Side-chain replacements in a nanobody against a phage tail assembly protein

The target was a phage tail assembly protein from Gammaproteobacteria, with this sequence: MKLELTTPITAHGEEINEIEIRDPTGKDVRELGYPYQLNPDDSVKLLSAVVCKYITRLGNIPPSAVDSMTPPDLNMAGWMVARFFLGS

Its site combined helices and loops. The helices supplied charged residues, among them Lys27, Asp28, Glu31, Lys53, Arg57 and Asp67, along with Thr56, Pro63 and Ser64. The loops added His12, Gly13, Arg22 and the stretch from Asn60 to Pro62.

The binder was a nanobody, which began as: DVQLVESGGGLVQAGGSLRLSCAASGFTSSNNFMYWGRQAPGKGREWVSGINDDGSTKAYASSVKGRFTISRDNAKNTLYLQMNNLKPEDTALYYCAREDMYGDTVRPYWGQGTQVTVSS

Here is the predicted structure of the unmutated complex.
Amino acid sequence: MKLELTTPITAHGEEINEIEIRDPTGKDVRELGYPYQLNPDDSVKLLSAVVCKYITRLGNIPPSAVDSMTPPDLNMAGWMVARFFLGS
Amino acid sequence: DVQLVESGGGLVQAGGSLRLSCAASGFTSSNNFMYWGRQAPGKGREWVSGINDDGSTKAYASSVKGRFTISRDNAKNTLYLQMNNLKPEDTALYYCAREDMYGDTVRPYWGQGTQVTVSS
Repeated sequence: MKLELTTPITAHGEEINEIEIRDPTGKDVRELGYPYQLNPDDSVKLLSAVVCKYITRLGNIPPSAVDSMTPPDLNMAGWMVARFFLGS
Repeated sequence: DVQLVESGGGLVQAGGSLRLSCAASGFTSSNNFMYWGRQAPGKGREWVSGINDDGSTKAYASSVKGRFTISRDNAKNTLYLQMNNLKPEDTALYYCAREDMYGDTVRPYWGQGTQVTVSS
């Protein structure tokens, strides 16, 4: 699965405009936790710190590169990651 | 208190192989990303290969893909780089690097490096 970035970041010594993300496994969930939380009204709250861990684990980019993502790109990445759990 | 120590460099003829090691000590974070960089004489730093915290994803610079293999042994806190089919262009100071997440803080660390010299 590919996340296309609207603002390129520097990773792996070069500028990139997409991140390739592998599917998570049960082991990833046990070690990293869930990247979201359900509110009492069933709305979804993304957990940004956990989202960043999944991007590094699944996308193989350093945490400093994840920290350089724009908020809109990080938000989209968070929903992509949460989609593995929520069945969209 | 934290330390990264590279070893395994040396002089090798073109076509040869070397295996680099990076021993990590004093680190308490399990959520970390590790990579190898190199710096050739008269050139800037070049990223070579990176590996995520559990070793499930790996990446390589195009110049080394198919020849170099990154791995890690988390029980030994050691990062490796297997370098095959070495070329004179691979001559450089090779260093390991690490980025740890401590809560909401990312902390970078670097080793001193180990010299690799490939003769033609």

Both chains were numbered sequentially, without an antibody numbering scheme. All structures and changes in binding were computed from predicted interfaces, and none was measured. Each variant was made from, and compared with, the best design so far, called the incumbent.

The first variant put valine in place of Phe33, in the binder's CDR1 loop, and the modelled interaction became much weaker. Phenylalanine had rested against the target's Thr56, Asn60, Ile61, Pro62 and Pro63, whereas with valine no reliable binding arrangement emerged. A short, branched side chain probably could not cover that surface as a flat ring did. The starting design remained the incumbent.

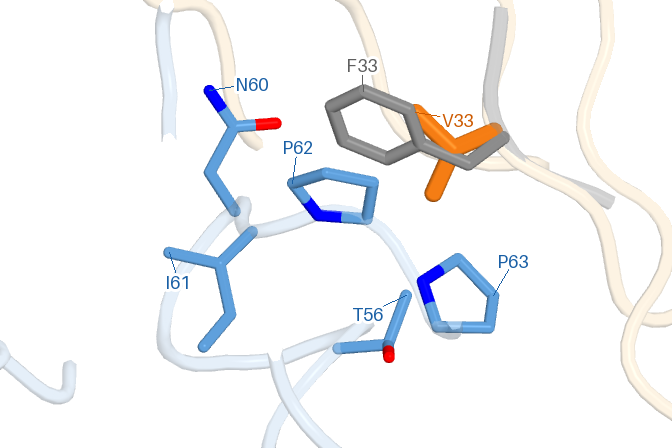
Valine (orange) in place of binder Phe33 (gray), overlaid on the earlier pose, with target Thr56, Asn60, Ile61, Pro62 and Pro63 (blue). Throughout, dashed lines are the polar contacts of just the one model drawn; the text counts only contacts that most of the models share.

Tyrosine in place of Phe33 was predicted to stabilize the complex. The ring kept the same neighbours, and the residue gained hydrogen bonds to the target's His12 and the backbone of its Asn60. Tyrosine is phenylalanine with a hydroxyl, so the likely benefit was reaching polar partners without giving up any packing. This variant became the incumbent.

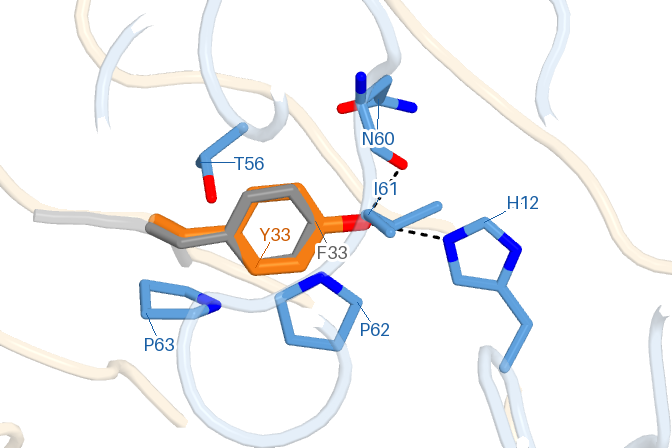
Tyrosine in place of binder Phe33, with target His12, Thr56 and Asn60 through Pro63.

With asparagine in place of Gly50, in CDR2, the modelled interaction got weaker. Glycine had hydrogen-bonded through its backbone to the target's Asn60, and asparagine bonded to both the backbone and side chain of that residue. The binder's Tyr33 and Tyr35 gained packing against target His12, but Tyr33 lost contact with target Thr56 and its bond to the Asn60 backbone, while binder Thr57 left target Arg22. The added side chain may have crowded its neighbours, and glycine stayed.

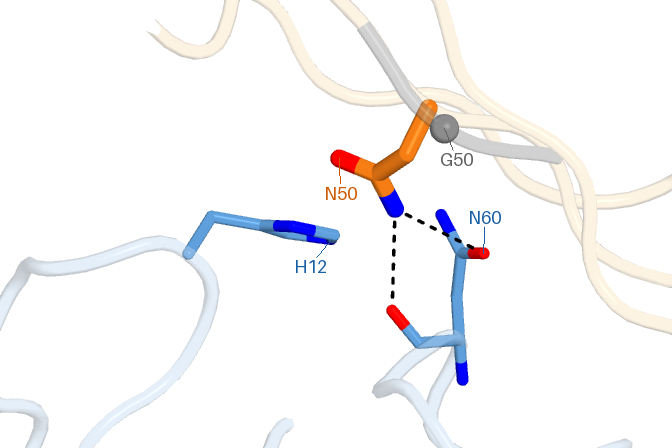
Asparagine in place of binder Gly50, with target His12 and Asn60.

Leucine in place of Tyr33 was predicted to destabilize the complex severely. Tyrosine had offered broad packing and hydrogen bonds to the target's His12 and Asn60, but the leucine variant could not be placed with confidence and was dropped. Hydrophobicity alone seemed a poor substitute for an aromatic face.

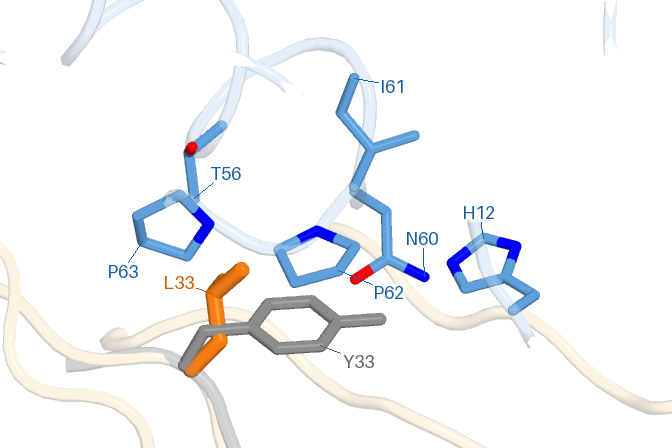
Leucine in place of binder Tyr33, overlaid on the earlier pose, with target His12, Thr56 and Asn60 through Pro63.

The next variant combined glutamate in place of Asp54, in CDR2, with arginine in place of Val106, in CDR3, and the modelled interaction weakened. Glutamate kept the salt bridges to the target's Lys27 and Arg57 and added one to Arg22, still lying near the like charges of Asp28 and Glu31. Arginine traded valine's packing on target Pro63 for a salt bridge to Asp67. Some contacts formed elsewhere, but the binder's Tyr33 and Gly50 lost hydrogen bonds to target Asn60. Exposed charge pairs often earn little because water competes for them, which might explain why these did not compensate. Neither replacement could be blamed alone, and neither was kept.

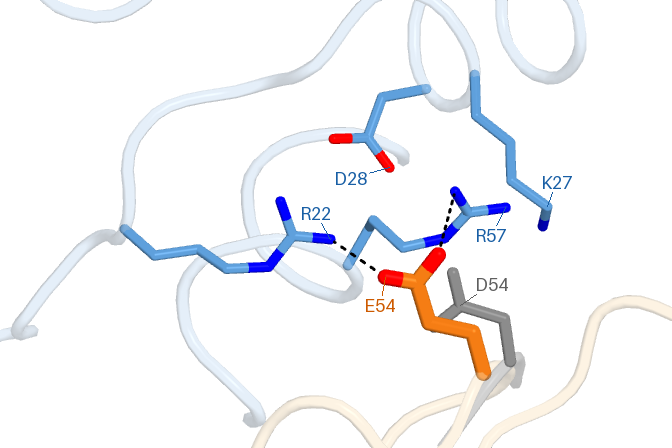
Glutamate in place of binder Asp54, with target Arg22, Lys27, Asp28 and Arg57.

Tryptophan in place of Tyr33 made the modelled interaction far weaker. Where tyrosine had fitted against the target's Thr56 and Asn60 through Pro63, tryptophan gave no dependable model of the complex. Being aromatic was apparently not enough: the double ring may have been too bulky, and it lacked the hydroxyl. The incumbent kept tyrosine.

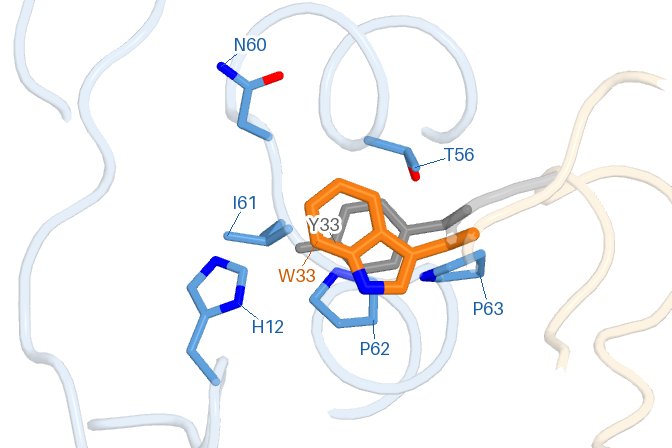
Tryptophan in place of binder Tyr33, with target His12, Thr56 and Asn60 through Pro63.

Phenylalanine in place of Glu99, in CDR3, left the modelled interaction about unchanged. Glutamate had lain against the target's Pro63 and hydrogen-bonded to the backbone and side chain of Ser64. The nanobody now docked differently, with phenylalanine against target Trp79, Arg83 and Leu86. The tie therefore did not show that a ring suited the original site, and the incumbent stood.

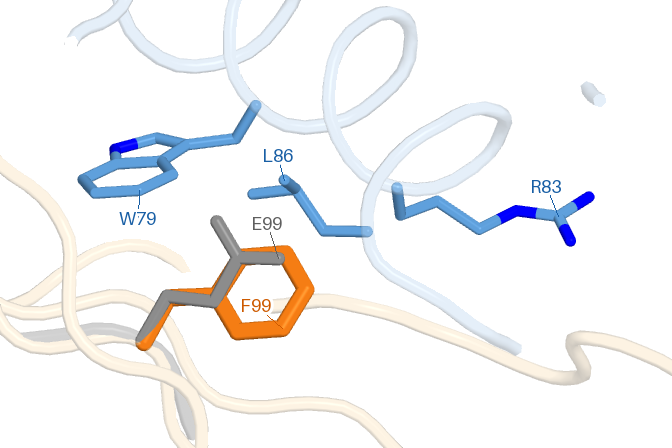
Phenylalanine in place of binder Glu99, the old binder overlaid on the new pose, with target Trp79, Arg83 and Leu86.

For lysine in place of Ser56, in CDR2, the prediction was a large destabilization. Serine had hydrogen-bonded to the target's Arg22, and with lysine the nanobody found no convincing position. A long, positive side chain beside an arginine plausibly brought both repulsion and crowding. Serine was retained.

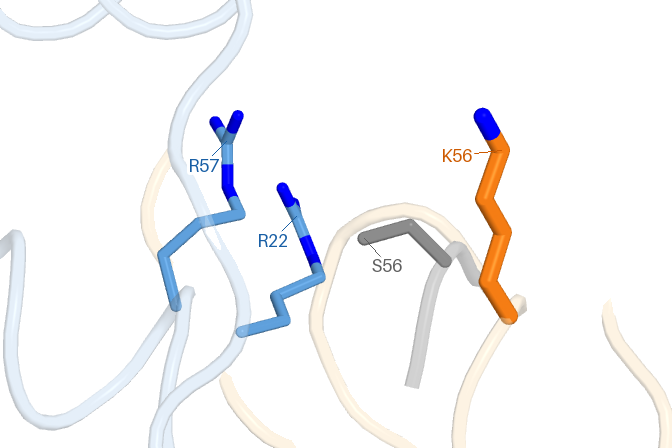
Lysine in place of binder Ser56, with target Arg22 and Arg57.

Serine in place of Val106 made the modelled interaction stronger. Valine had touched the target's Pro63, while serine had no lasting partner, so its own contacts did not explain the result. Elsewhere, binder Met101 gained packing on target Thr56 and binder Tyr102 on target Lys53, although binder Gly50 lost its bond to target Asn60. The smaller, polar residue may have let CDR3 settle more favorably. The new incumbent carried Tyr33 and Ser106.

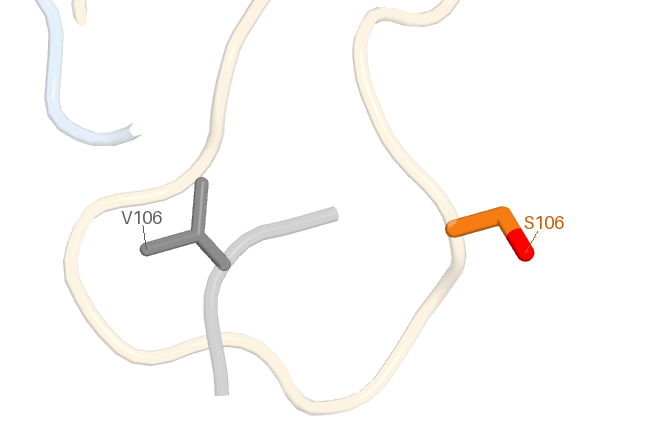
Serine in place of binder Val106, the old binder overlaid on the new pose, with no target residue near enough to draw.

Threonine in place of Ile51, in CDR2, came together with serine in place of Gly103, in CDR3, and the pair was predicted to stabilize the complex. Position 51 only grazed the target's Asn60 before and after, and position 103 had no persistent contact in either design. Around them, the binder's framework residue Trp47 gained packing on target Gly13, its Gly50 recovered the bond to target Asn60, and its Ser106 settled against target Ser64. The effect was probably indirect, through loop shape, and could not be assigned to either replacement. Both passed into the incumbent.

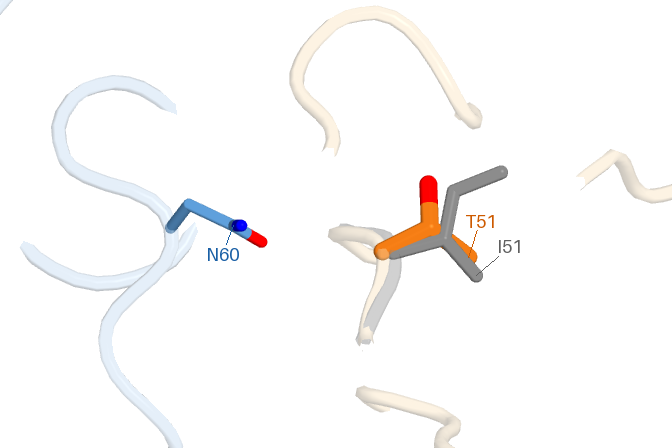
Threonine in place of binder Ile51, with target Asn60.

When phenylalanine went back in place of Tyr33, the modelled interaction became much weaker. The ring covered the same target residues, but the hydrogen bonds that tyrosine made in this incumbent, to the backbone and side chain of target Asn60, were gone. Since only the hydroxyl differed, the comparison pointed clearly to the value of that group. Tyrosine stayed.

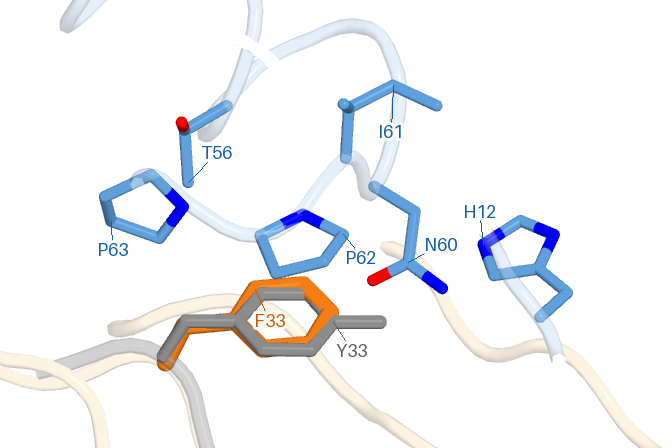
Phenylalanine in place of binder Tyr33, with target His12, Thr56 and Asn60 through Pro63.

Serine in place of Asp53, in CDR2, was predicted to destabilize the complex greatly. Aspartate had packed against the target's Arg57 and formed a salt bridge with it, whereas serine offered only a hydrogen bond. Binder Tyr33 also lost its packing on target Thr56 and its bonds to Asn60, and new contacts with target His12, Cys52 and Lys53 did not make up the difference. The charge pair seemed to help hold the wider interface in register, and aspartate remained.

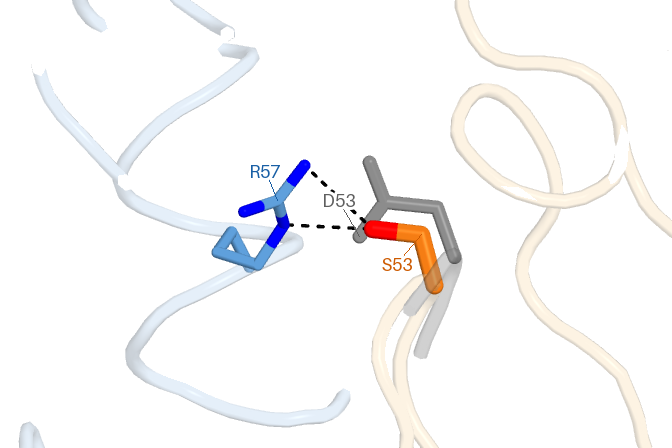
Serine in place of binder Asp53, with target Arg57.

A variant with glutamine in place of both Asn52 and Asp53 gave a far weaker modelled interaction. Asn52 had lain against the target's Arg57, bonded to that residue's backbone, and used its own backbone to bond to target Asn60, while Asp53 supplied the salt bridge. No trustworthy arrangement was found for the variant, which was discarded. Extra length, lost charge or both could have been responsible.

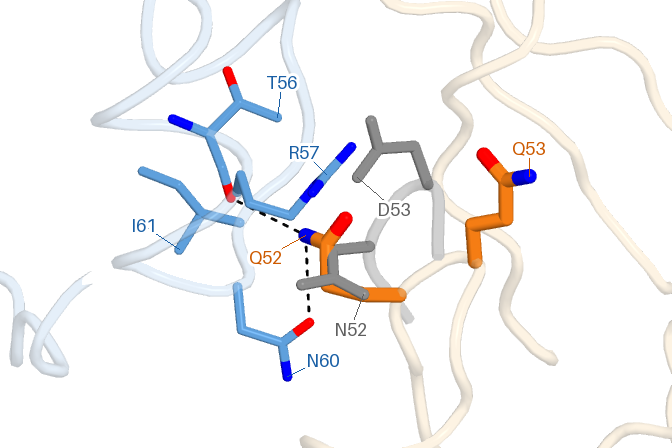
Glutamine in place of binder Asn52 and Asp53, with target Thr56, Arg57, Asn60 and Ile61.

Glutamate in place of Asp53 weakened the modelled interaction. It preserved both the packing and the salt bridge with the target's Arg57, but the binder's Thr57 lost a hydrogen bond to target Asn60. The penalty was milder than with serine, suggesting that charge mattered and that the shorter acid delivered it with better geometry. The incumbent was unchanged.

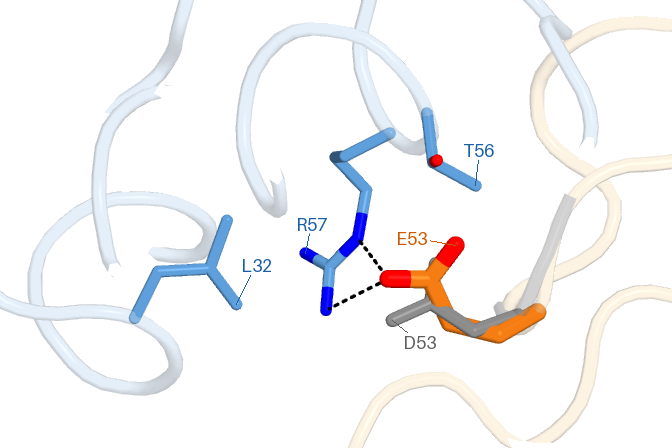
Glutamate in place of binder Asp53, with target Leu32, Thr56 and Arg57.

Glycine in place of Ser106 was predicted to destabilize the complex. In this incumbent, serine sat against the target's Pro63 and Ser64 and hydrogen-bonded to Asp67, whereas glycine merely brushed Ser64. Binder Tyr33 gained a bond to target His12, but binder Trp47 and Ala59 lost their packing on target Gly13 and His12, respectively. Removing the side chain probably cost useful contacts and loosened the loop, so serine was kept.

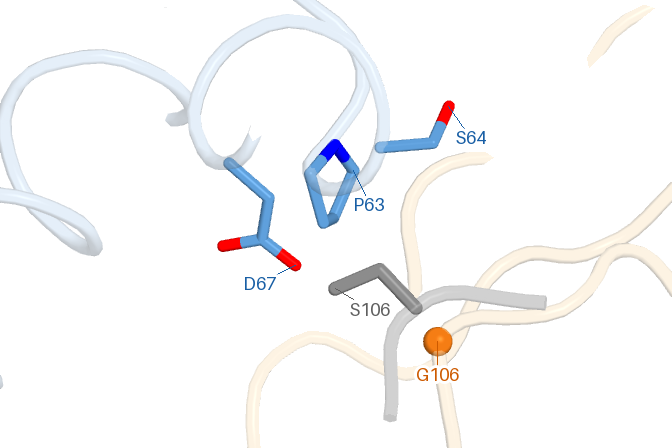
Glycine in place of binder Ser106, with target Pro63, Ser64 and Asp67.

With isoleucine in place of Asp54 and aspartate in place of Glu99, the modelled interaction got much weaker. Isoleucine still lay against the target's Arg57 and removed a negative charge from beside its Asp28 and Glu31, but gave up the salt bridges to Lys27 and Arg57. Aspartate at 99 kept the contact with target Pro63 and the hydrogen bonds to Ser64, and now also packed against that serine. Binder Tyr33 exchanged its bonds to target Asn60 for one to His12, and binder Trp47 left target Gly13. The lost salt bridges were a plausible cause, though the shorter acid at 99 may also have shifted the fit, and the two effects could not be separated. Neither replacement was carried forward.

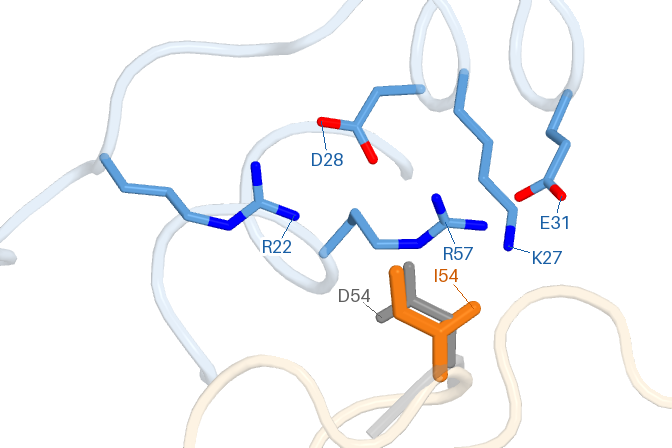
Isoleucine in place of binder Asp54, with target Arg22, Lys27, Asp28, Glu31 and Arg57.

The best design overall carried tyrosine in place of Phe33, threonine in place of Ile51, serine in place of Gly103 and serine in place of Val106. Its modelled interaction was much stronger than that of the start, and its interface was predicted with confidence. Its sequence was: DVQLVESGGGLVQAGGSLRLSCAASGFTSSNNYMYWGRQAPGKGREWVSGTNDDGSTKAYASSVKGRFTISRDNAKNTLYLQMNNLKPEDTALYYCAREDMYSDTSRPYWGQGTQVTVSS

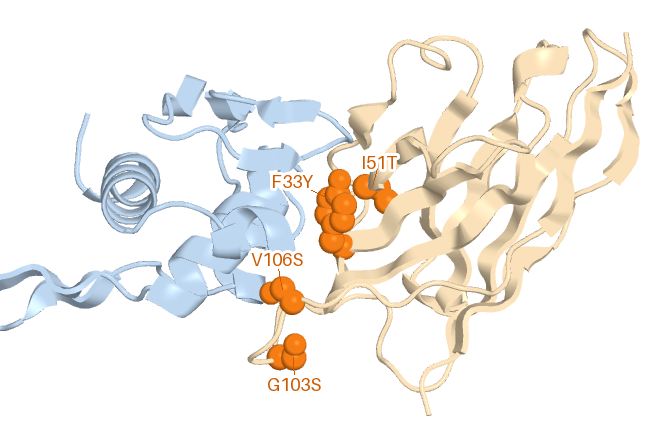
The whole final complex, with the target pale blue, the binder pale orange and side chains that differ from the start as orange spheres.

Above all, the predictions favored tyrosine at binder position 33, with its ring over the target's Thr56 and Asn60 through Pro63 and its hydroxyl available to Asn60. In CDR2 they favored short polar and acidic side chains: Asn52, Asp53 and Asp54 around the target's Arg57, with Asp54 also reaching Lys27, and Ser56 beside target Arg22. Asn52 and Asp54 were replaced only in pairs, so their individual importance was less certain. In CDR3, Glu99, Met101 and Tyr102 met the target's helical surface, and serine did better than valine or glycine at position 106, while Ser103 helped as part of a pair with Thr51 in CDR2.

The predictions argued against an aliphatic or oversized residue at binder position 33, asparagine at 50, a neutral or longer side chain at 53, and lysine at 56. They favored a close fit around the target's Arg57 and Asn60 over extra contacts that disturbed it.